# A helical minibinder against a bacterial Nudix hydrolase

The target is a bacterial protein containing a Nudix hydrolase domain. The site consists mostly of loops, including the C-terminal tail, with contributions from strands and helices.

Target sequence: MPTIGAFAAIFDDERRILLVRRAYGPKNWTNPGGRMDAGESIVEAVEREAFEETGYRVAAGELIGIYSSPFKDDMVVLFESRMLGREEWSPDSEIAEARFFRRDALPPLHYRQTVRFDDAFEGRRGVVRVFDTAEAPA

Starting binder, 72 residues: NKKKKLEKEIIKILDVLAEIDEMLEKELFIVFMENGDSKKGKKKIKELEKMLKKVNYLIHKYAALLRAVNKR

Folding the sequences together gives this model.
């Protein structure tokens, strides 16, 4: 059964992107986001996940893109999301850290992340990308 | 306590699944690049994809469970 992740691209006034670092697994940095709950719209999921994982309340805006990895039955949906405010937040068993990054100082990213982050930073909207493997062919 | 103990066990499972996912993704890429056109390679790719789909499903299930336990 395919999985669908709803993710937020959240920029501050200096065009730095808000990322979260997972407290488990490879402990990689990624967009705030996660799985939709039952009965939840994709917009609701983006806004809920951003708040839960970072303490930022956001309004989901335009769709940046859909990033399909059929080789593992996974789909990432990325929305540009505007900051409305922040409430007190602290790390937990899921999220170790939330931090803004400049484009030229992004943490190590795997190939599929570089593609969607480029779309976000370049202002692309409504793109659909399909990946046959984890990496780009040489 | 029981909550922290359960979270710790779920994290152990997620860590193992993440390692398996990484290994399978690397193997898929290697087979794709080295044997992707052969009949044997195409069969191997389908087997790896099947395993990756199962692992990805399990990662998402246990991540959701961790979230549910964490919120309590």

The binder lays two helices across the site. At one end, the target presents Phe71, Lys72, Arg112 and its tail. At the other lie its Tyr24–Gly25 and Asp92–Glu94 loops and an acidic patch around Glu52, with Thr3 in between.

Every structure and outcome here is a computational prediction, not a laboratory measurement. Each trial edits the template, meaning the best design so far, and edits carry forward only when they improve on it.

## Helix 2 and its acidic neighbours

Trial 1 makes Glu49→Gln in the binder, where the glutamate rests against target Phe71. Carrying this edit, the binder is predicted to bind much like the template. Glutamine keeps the contact, which suggests that the charge matters little here.

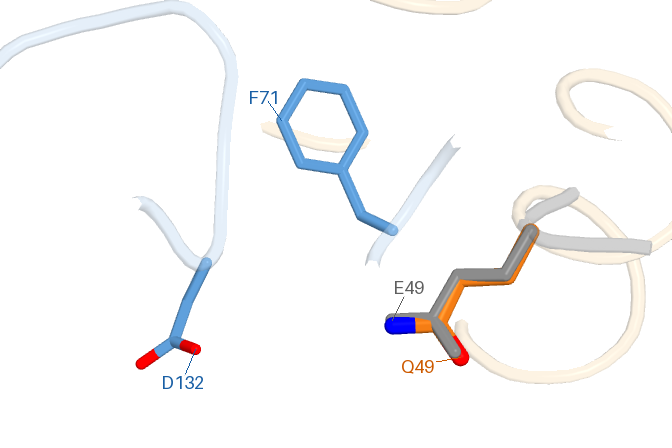
Binder Glu49→Gln, with the old side chain in gray, the new one in orange, and target Phe71 and Asp132 in blue. Throughout, dashed lines are the polar contacts of just the one model drawn; the text follows the consensus of the predictions, so the two can differ.

Trial 2 is Tyr57→Phe + Asn70→Leu + Lys71→Glu. Tyr57 has no steady partner, Asn70 hydrogen-bonds to target Asp92, and Lys71 forms a salt bridge with target Glu52. Judged against the template, the set weakens predicted binding. Leu70 only grazes the target's Asp92 loop, Glu71 has no lasting contact, and binder Ile11 leaves target Tyr24. The lost polar pairings are a plausible cause, though no edit is isolated.

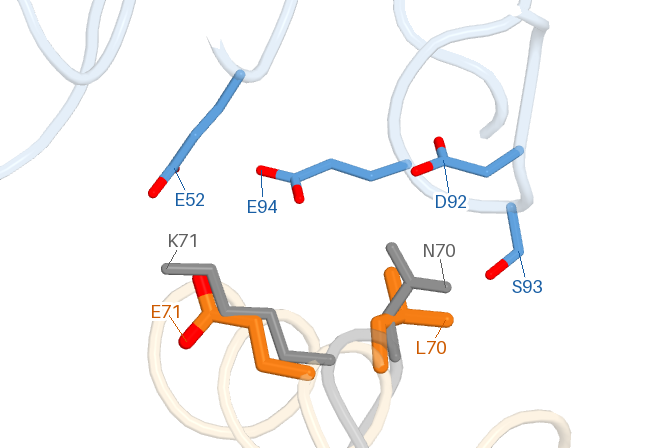
Asn70→Leu + Lys71→Glu beside target Glu52, Asp92, Ser93 and Glu94.

Trial 3 changes Arg67→Leu. The arginine pairs with target Asp37 and Glu52, touches target Glu94 and lies near the target's like-charged Arg48. The modelled hold on the target is looser. No reliable placement emerges, probably because leucine cannot complement the acidic patch.

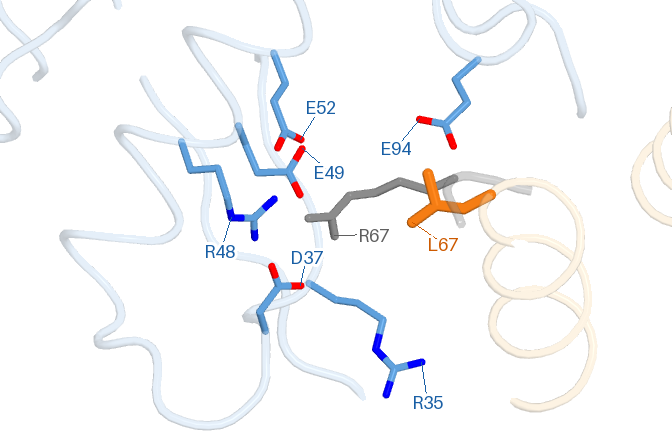
Arg67→Leu among target Asp37, Arg48, Glu52 and Glu94.

## The Gly25 and Lys72 loops

Trial 4, Asp15→Ala, replaces a residue that hydrogen-bonds to the backbone of target Gly25. With alanine, the binder is expected to bind worse than the template. Its position becomes uncertain, suggesting that this bond, which a methyl group cannot make, helps locate helix 1.

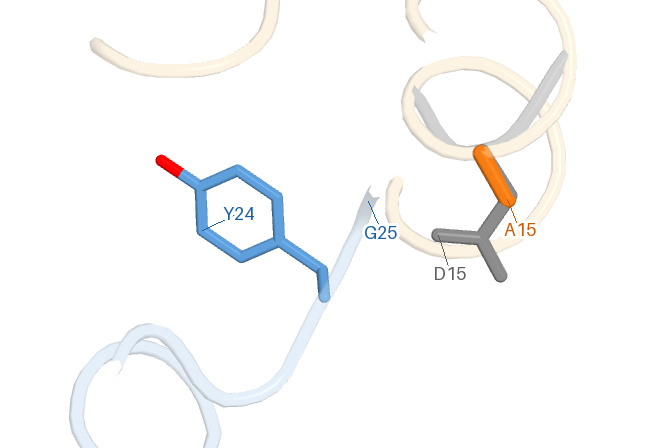
Asp15→Ala, overlaid on the template's pose, with target Tyr24 and Gly25.

Trial 5 combines Glu7→Asp + Glu25→Asp + Glu49→Asp. Glu7 brushes target Ser93, and binder Glu49 touches target Phe71. Glu25 forms salt bridges with target Lys72 and Arg112 while touching target Phe71 and Ala134. Relative to the template, computed binding is diminished. Asp7 hydrogen-bonds to Ser93 and Asp49 keeps its contact, but Asp25 loses Arg112 and Phe71. Shorter reach at position 25 may be responsible, although the other edits could contribute.

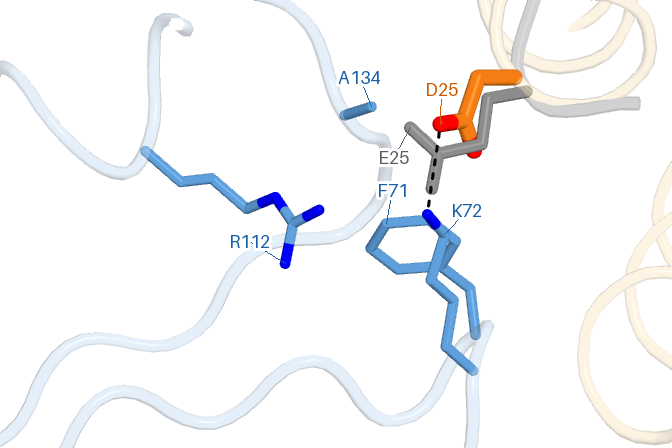
Glu25→Asp with target Phe71, Lys72, Arg112 and Ala134.

In trial 6 the edit is Asn56→Asp. The asparagine hydrogen-bonds to target Thr3 and the backbone of target Lys72. The predicted effect is a far looser hold, with no dependable pose. Aspartate's side chain cannot donate a hydrogen bond and would put negative charge near target Asp73 and Asp74, and either could explain the loss.

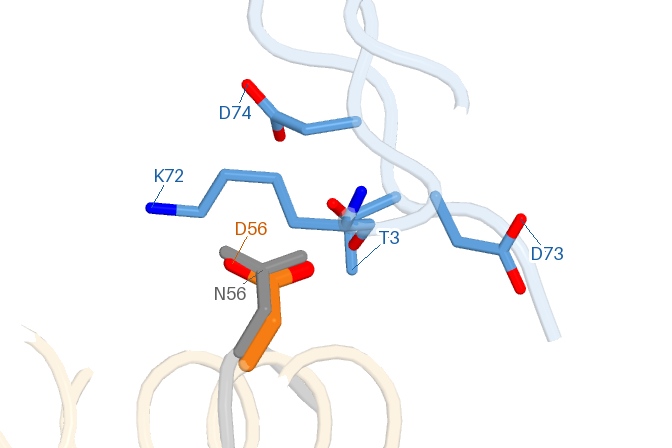
Asn56→Asp, overlaid on the template's pose, with target Thr3, Lys72, Asp73 and Asp74.

## Around Tyr24 and the acidic patch

Trial 7 is Asp15→Leu + Ala18→Asp + Arg67→His. Asp15 and Ala18 meet target Gly25, while Arg67 engages the acidic patch. Carrying these edits, the binder is predicted to bind worse than the template. It cannot be placed with confidence, which agrees with the single edits at 15 and 67 but leaves the effect of Asp18 unknown.

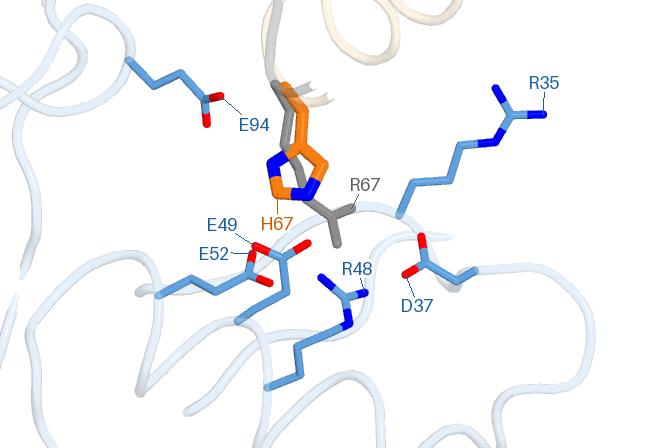
Arg67→His, overlaid on the template's pose, near target Asp37, Arg48, Glu52 and Glu94.

Trial 8 makes Ile11→Thr + Phe29→Leu + Leu66→Met. Ile11 and Leu66 lie against target Tyr24, Leu66 also meets target Ser93 and Glu94, and Phe29 touches target Glu135. Judged against the template, the combination greatly diminishes modelled binding. No clear arrangement remains. Disturbing nonpolar packing at both ends of the site may be too much, but the individual effects cannot be separated.

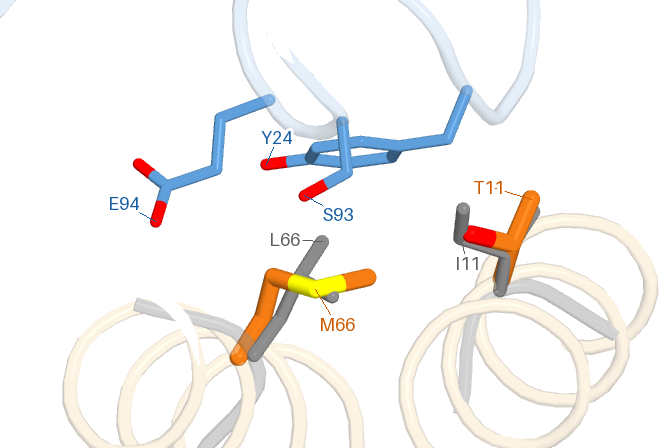
Leu66→Met + Ile11→Thr, overlaid on the template's pose, with target Tyr24, Ser93 and Glu94.

Trial 9 brings Glu25→Trp + Leu66→Tyr + Arg67→Asn. The old residues engage, respectively, the target's Lys72 and Arg112, its Tyr24, and its acidic patch. The expected hold is much looser, and the pose is unresolved. Removing charge pairs at both ends while adding bulky rings is a likely reason.

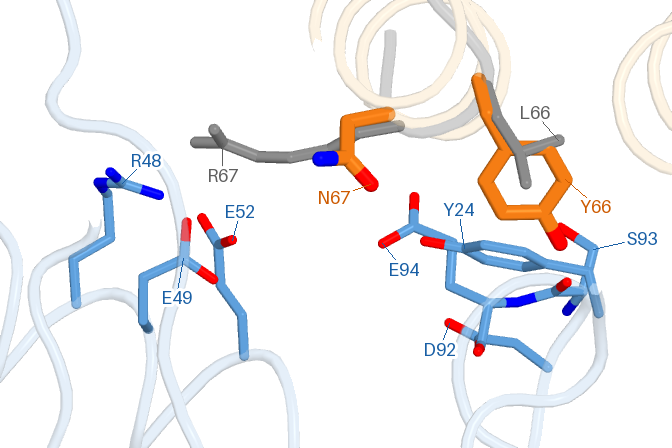
Arg67→Asn + Leu66→Tyr, overlaid on the template's pose, near target Tyr24, Glu52 and Glu94.

## Phe71 and the Thr3 strand

Trial 10, Leu28→Arg, alters a residue that leans on target Phe71. With arginine, the binder is computed to bind worse than the template. It finds no convincing placement, perhaps because a long, charged side chain fits poorly beside this ring.

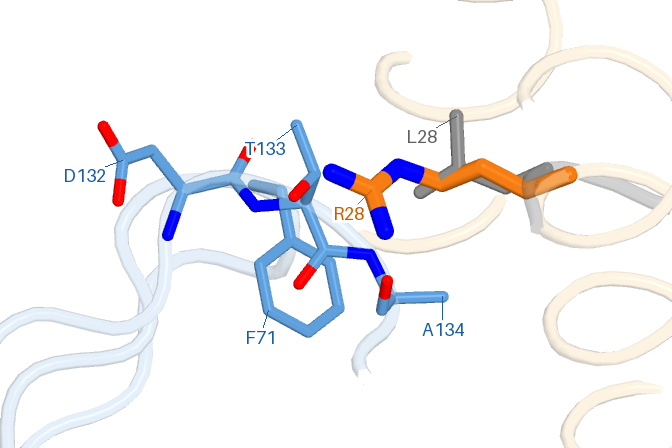
Leu28→Arg with target Phe71, Asp132, Thr133 and Ala134.

Trial 11, His60→Phe, alters a residue that leans on target Thr3. Compared with the template, the edit improves predicted binding, and this variant becomes the template. Phe60 keeps Thr3 and also reaches target Arg35, so the larger, nonpolar ring probably covers this surface better. Binder Arg67 trades target Asp37 for salt bridges with target Glu53 and Glu94, while binder Leu66 leaves target Ser93.

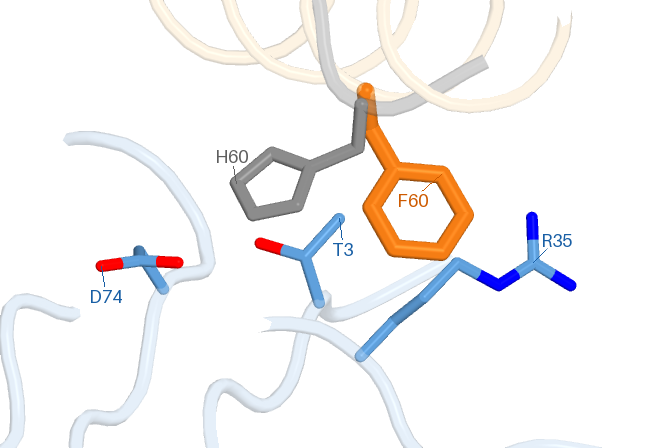
His60→Phe with target Thr3, Arg35 and Asp74.

Trial 12 changes Glu25→Arg, at the partner of target Lys72 and Arg112. The modelled hold is far looser, with no trustworthy pose. Reversing the charge likely turns attraction into repulsion.

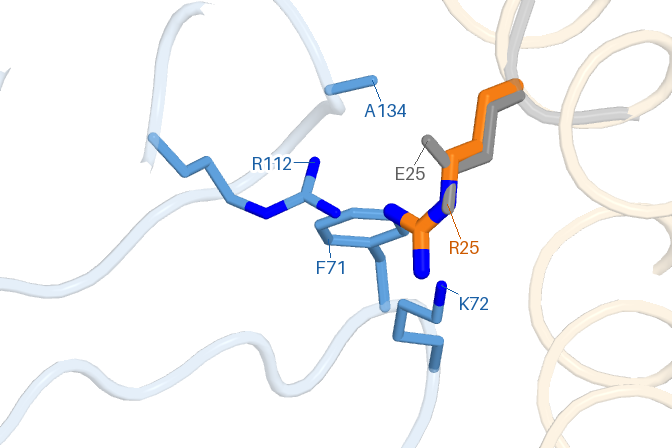
Glu25→Arg, overlaid on the template's pose, facing target Phe71, Lys72, Arg112 and Ala134.

Trial 13 makes Asn56→His, replacing the amide bonded to target Thr3 and Lys72. Carrying histidine, the binder is predicted to bind worse than the template. His56 hydrogen-bonds to target Thr3 and Asp74 but no longer to the Lys72 backbone, and binder Asn70 loses a bond to target Glu94. Together with the aspartate result, this suggests that the backbone bond matters.

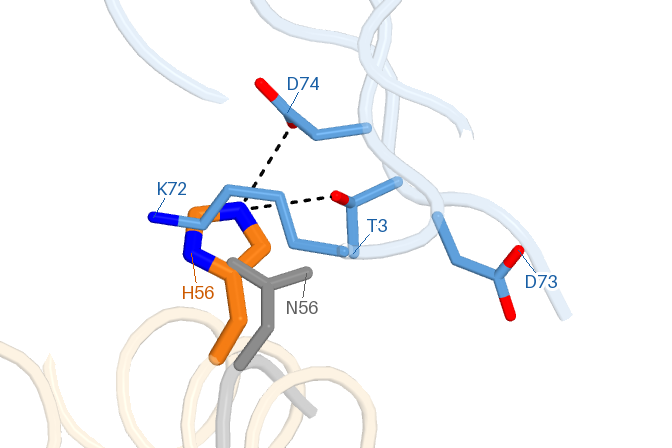
Asn56→His with target Thr3, Lys72, Asp73 and Asp74.

## The target's tail and the interface rim

Trial 14 is Glu25→Tyr + Phe32→Gln + Lys53→Asn. Glu25 pairs with target Lys72 and Arg112, Phe32 covers target Asp132 and Thr133, and Lys53 runs along target Phe71–Asp73. Against the template, the set sharply reduces computed binding. The binder's position is uncertain. Losing the acid at 25 would fit earlier trials, though the other edits may share the cost.

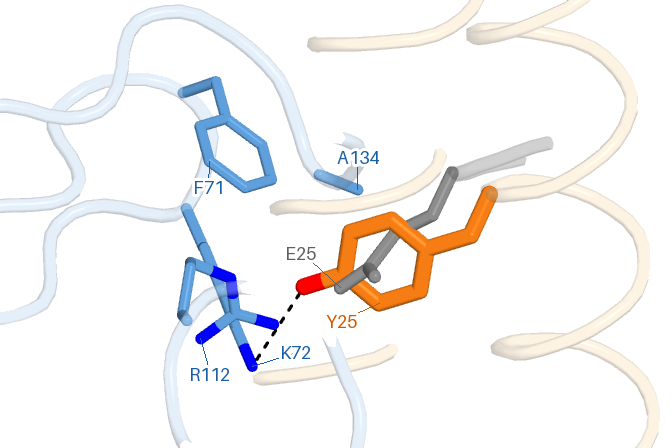
Glu25→Tyr with target Phe71, Lys72, Arg112 and Ala134.

Trial 15 is Glu7→Gln + Met23→Ala + Leu28→His. Glu7 skims target Ser93, Met23 has no steady partner, and Leu28 touches target Phe71. The predicted hold is far tighter, and all three edits enter the template. Gln7 settles against Ser93, His28 keeps Phe71 and adds target Thr133, and Ala23 still has no steady contact. Binder Phe29 gains target Thr133 and Ala136, although binder Glu25 leaves Phe71 and binder Asn70 loses its bond to target Asp92. Closer engagement of the tail may explain the gain, but no single edit can be credited.

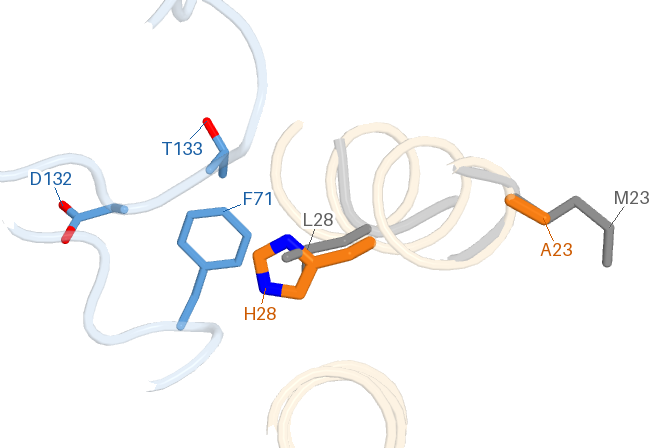
Leu28→His + Met23→Ala with target Phe71, Asp132 and Thr133.

Trial 16 makes Phe32→Tyr, at the ring lying on target Asp132 and Thr133. With tyrosine, the binder is expected to bind about as well as the template, which stays unchanged. The same contacts persist, so the hydroxyl appears to add little.

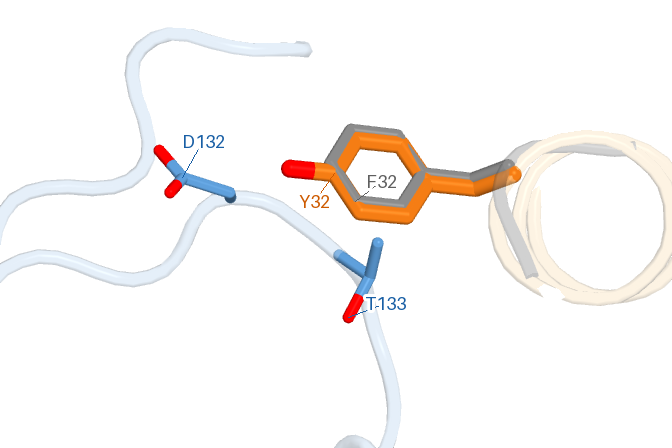
Phe32→Tyr beside target Asp132 and Thr133.

Trial 17 combines Ile30→Thr + Lys61→Thr + Ala63→Lys. Ile30 and Lys61 lack steady target contacts, and Ala63 just brushes target Tyr24 and Glu94. Judged against the template, the edits leave predicted binding about the same and are not kept. Lys63 rests on Tyr24 and neither threonine engages the target, suggesting that these positions are peripheral.

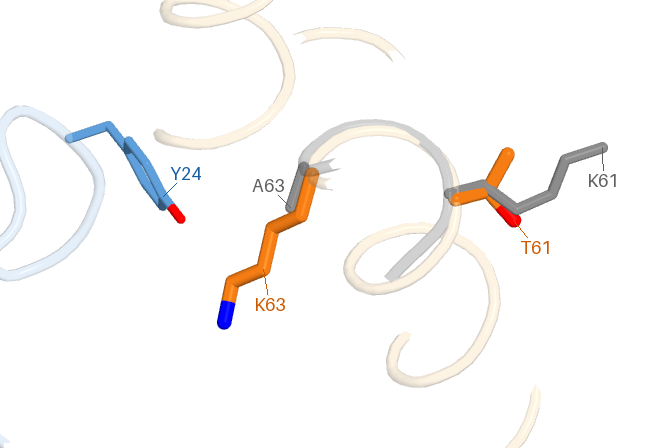
Ala63→Lys + Lys61→Thr with target Tyr24.

## The whole interface

The best design carries Glu7→Gln + Met23→Ala + Leu28→His + His60→Phe. It is predicted to bind far better than the start, with a confidently modelled interface.

Final sequence: NKKKKLQKEIIKILDVLAEIDEALEKEHFIVFMENGDSKKGKKKIKELEKMLKKVNYLIFKYAALLRAVNKR

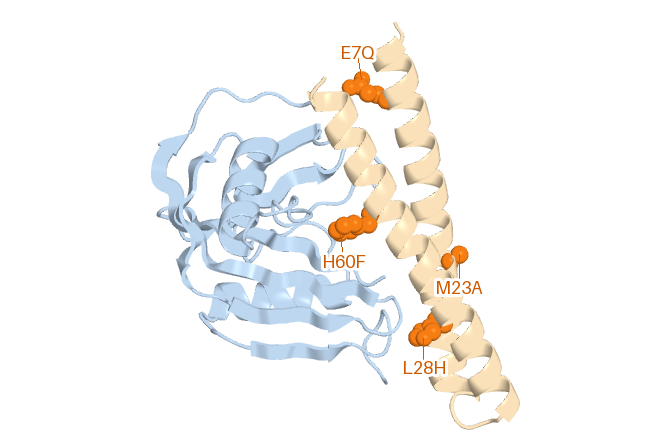
The final complex, with the target in pale blue, the binder in pale orange and side chains that differ from the start as orange spheres.

The predictions favor specific polar anchors on the binder: Glu25 for target Lys72 and Arg112, Asn56 for target Thr3 and the Lys72 backbone, Asp15 for target Gly25, and Arg67 for the acidic patch. They also favor a nonpolar ring at binder position 60, over target Thr3 and Arg35.

Combined edits give less direct support to Ile11 and Leu66 against target Tyr24, His28 and Phe29 along the target's tail, and Asn70 and Lys71 beside its acidic residues. Binder position 32 accepts phenylalanine or tyrosine, position 49 accepts glutamate or glutamine, and positions 30, 61 and 63 appear tolerant.

The predictions argue against arginine at binder positions 25 or 28, aspartate or histidine at 56, and giving up the acid at 15 or the arginine at 67.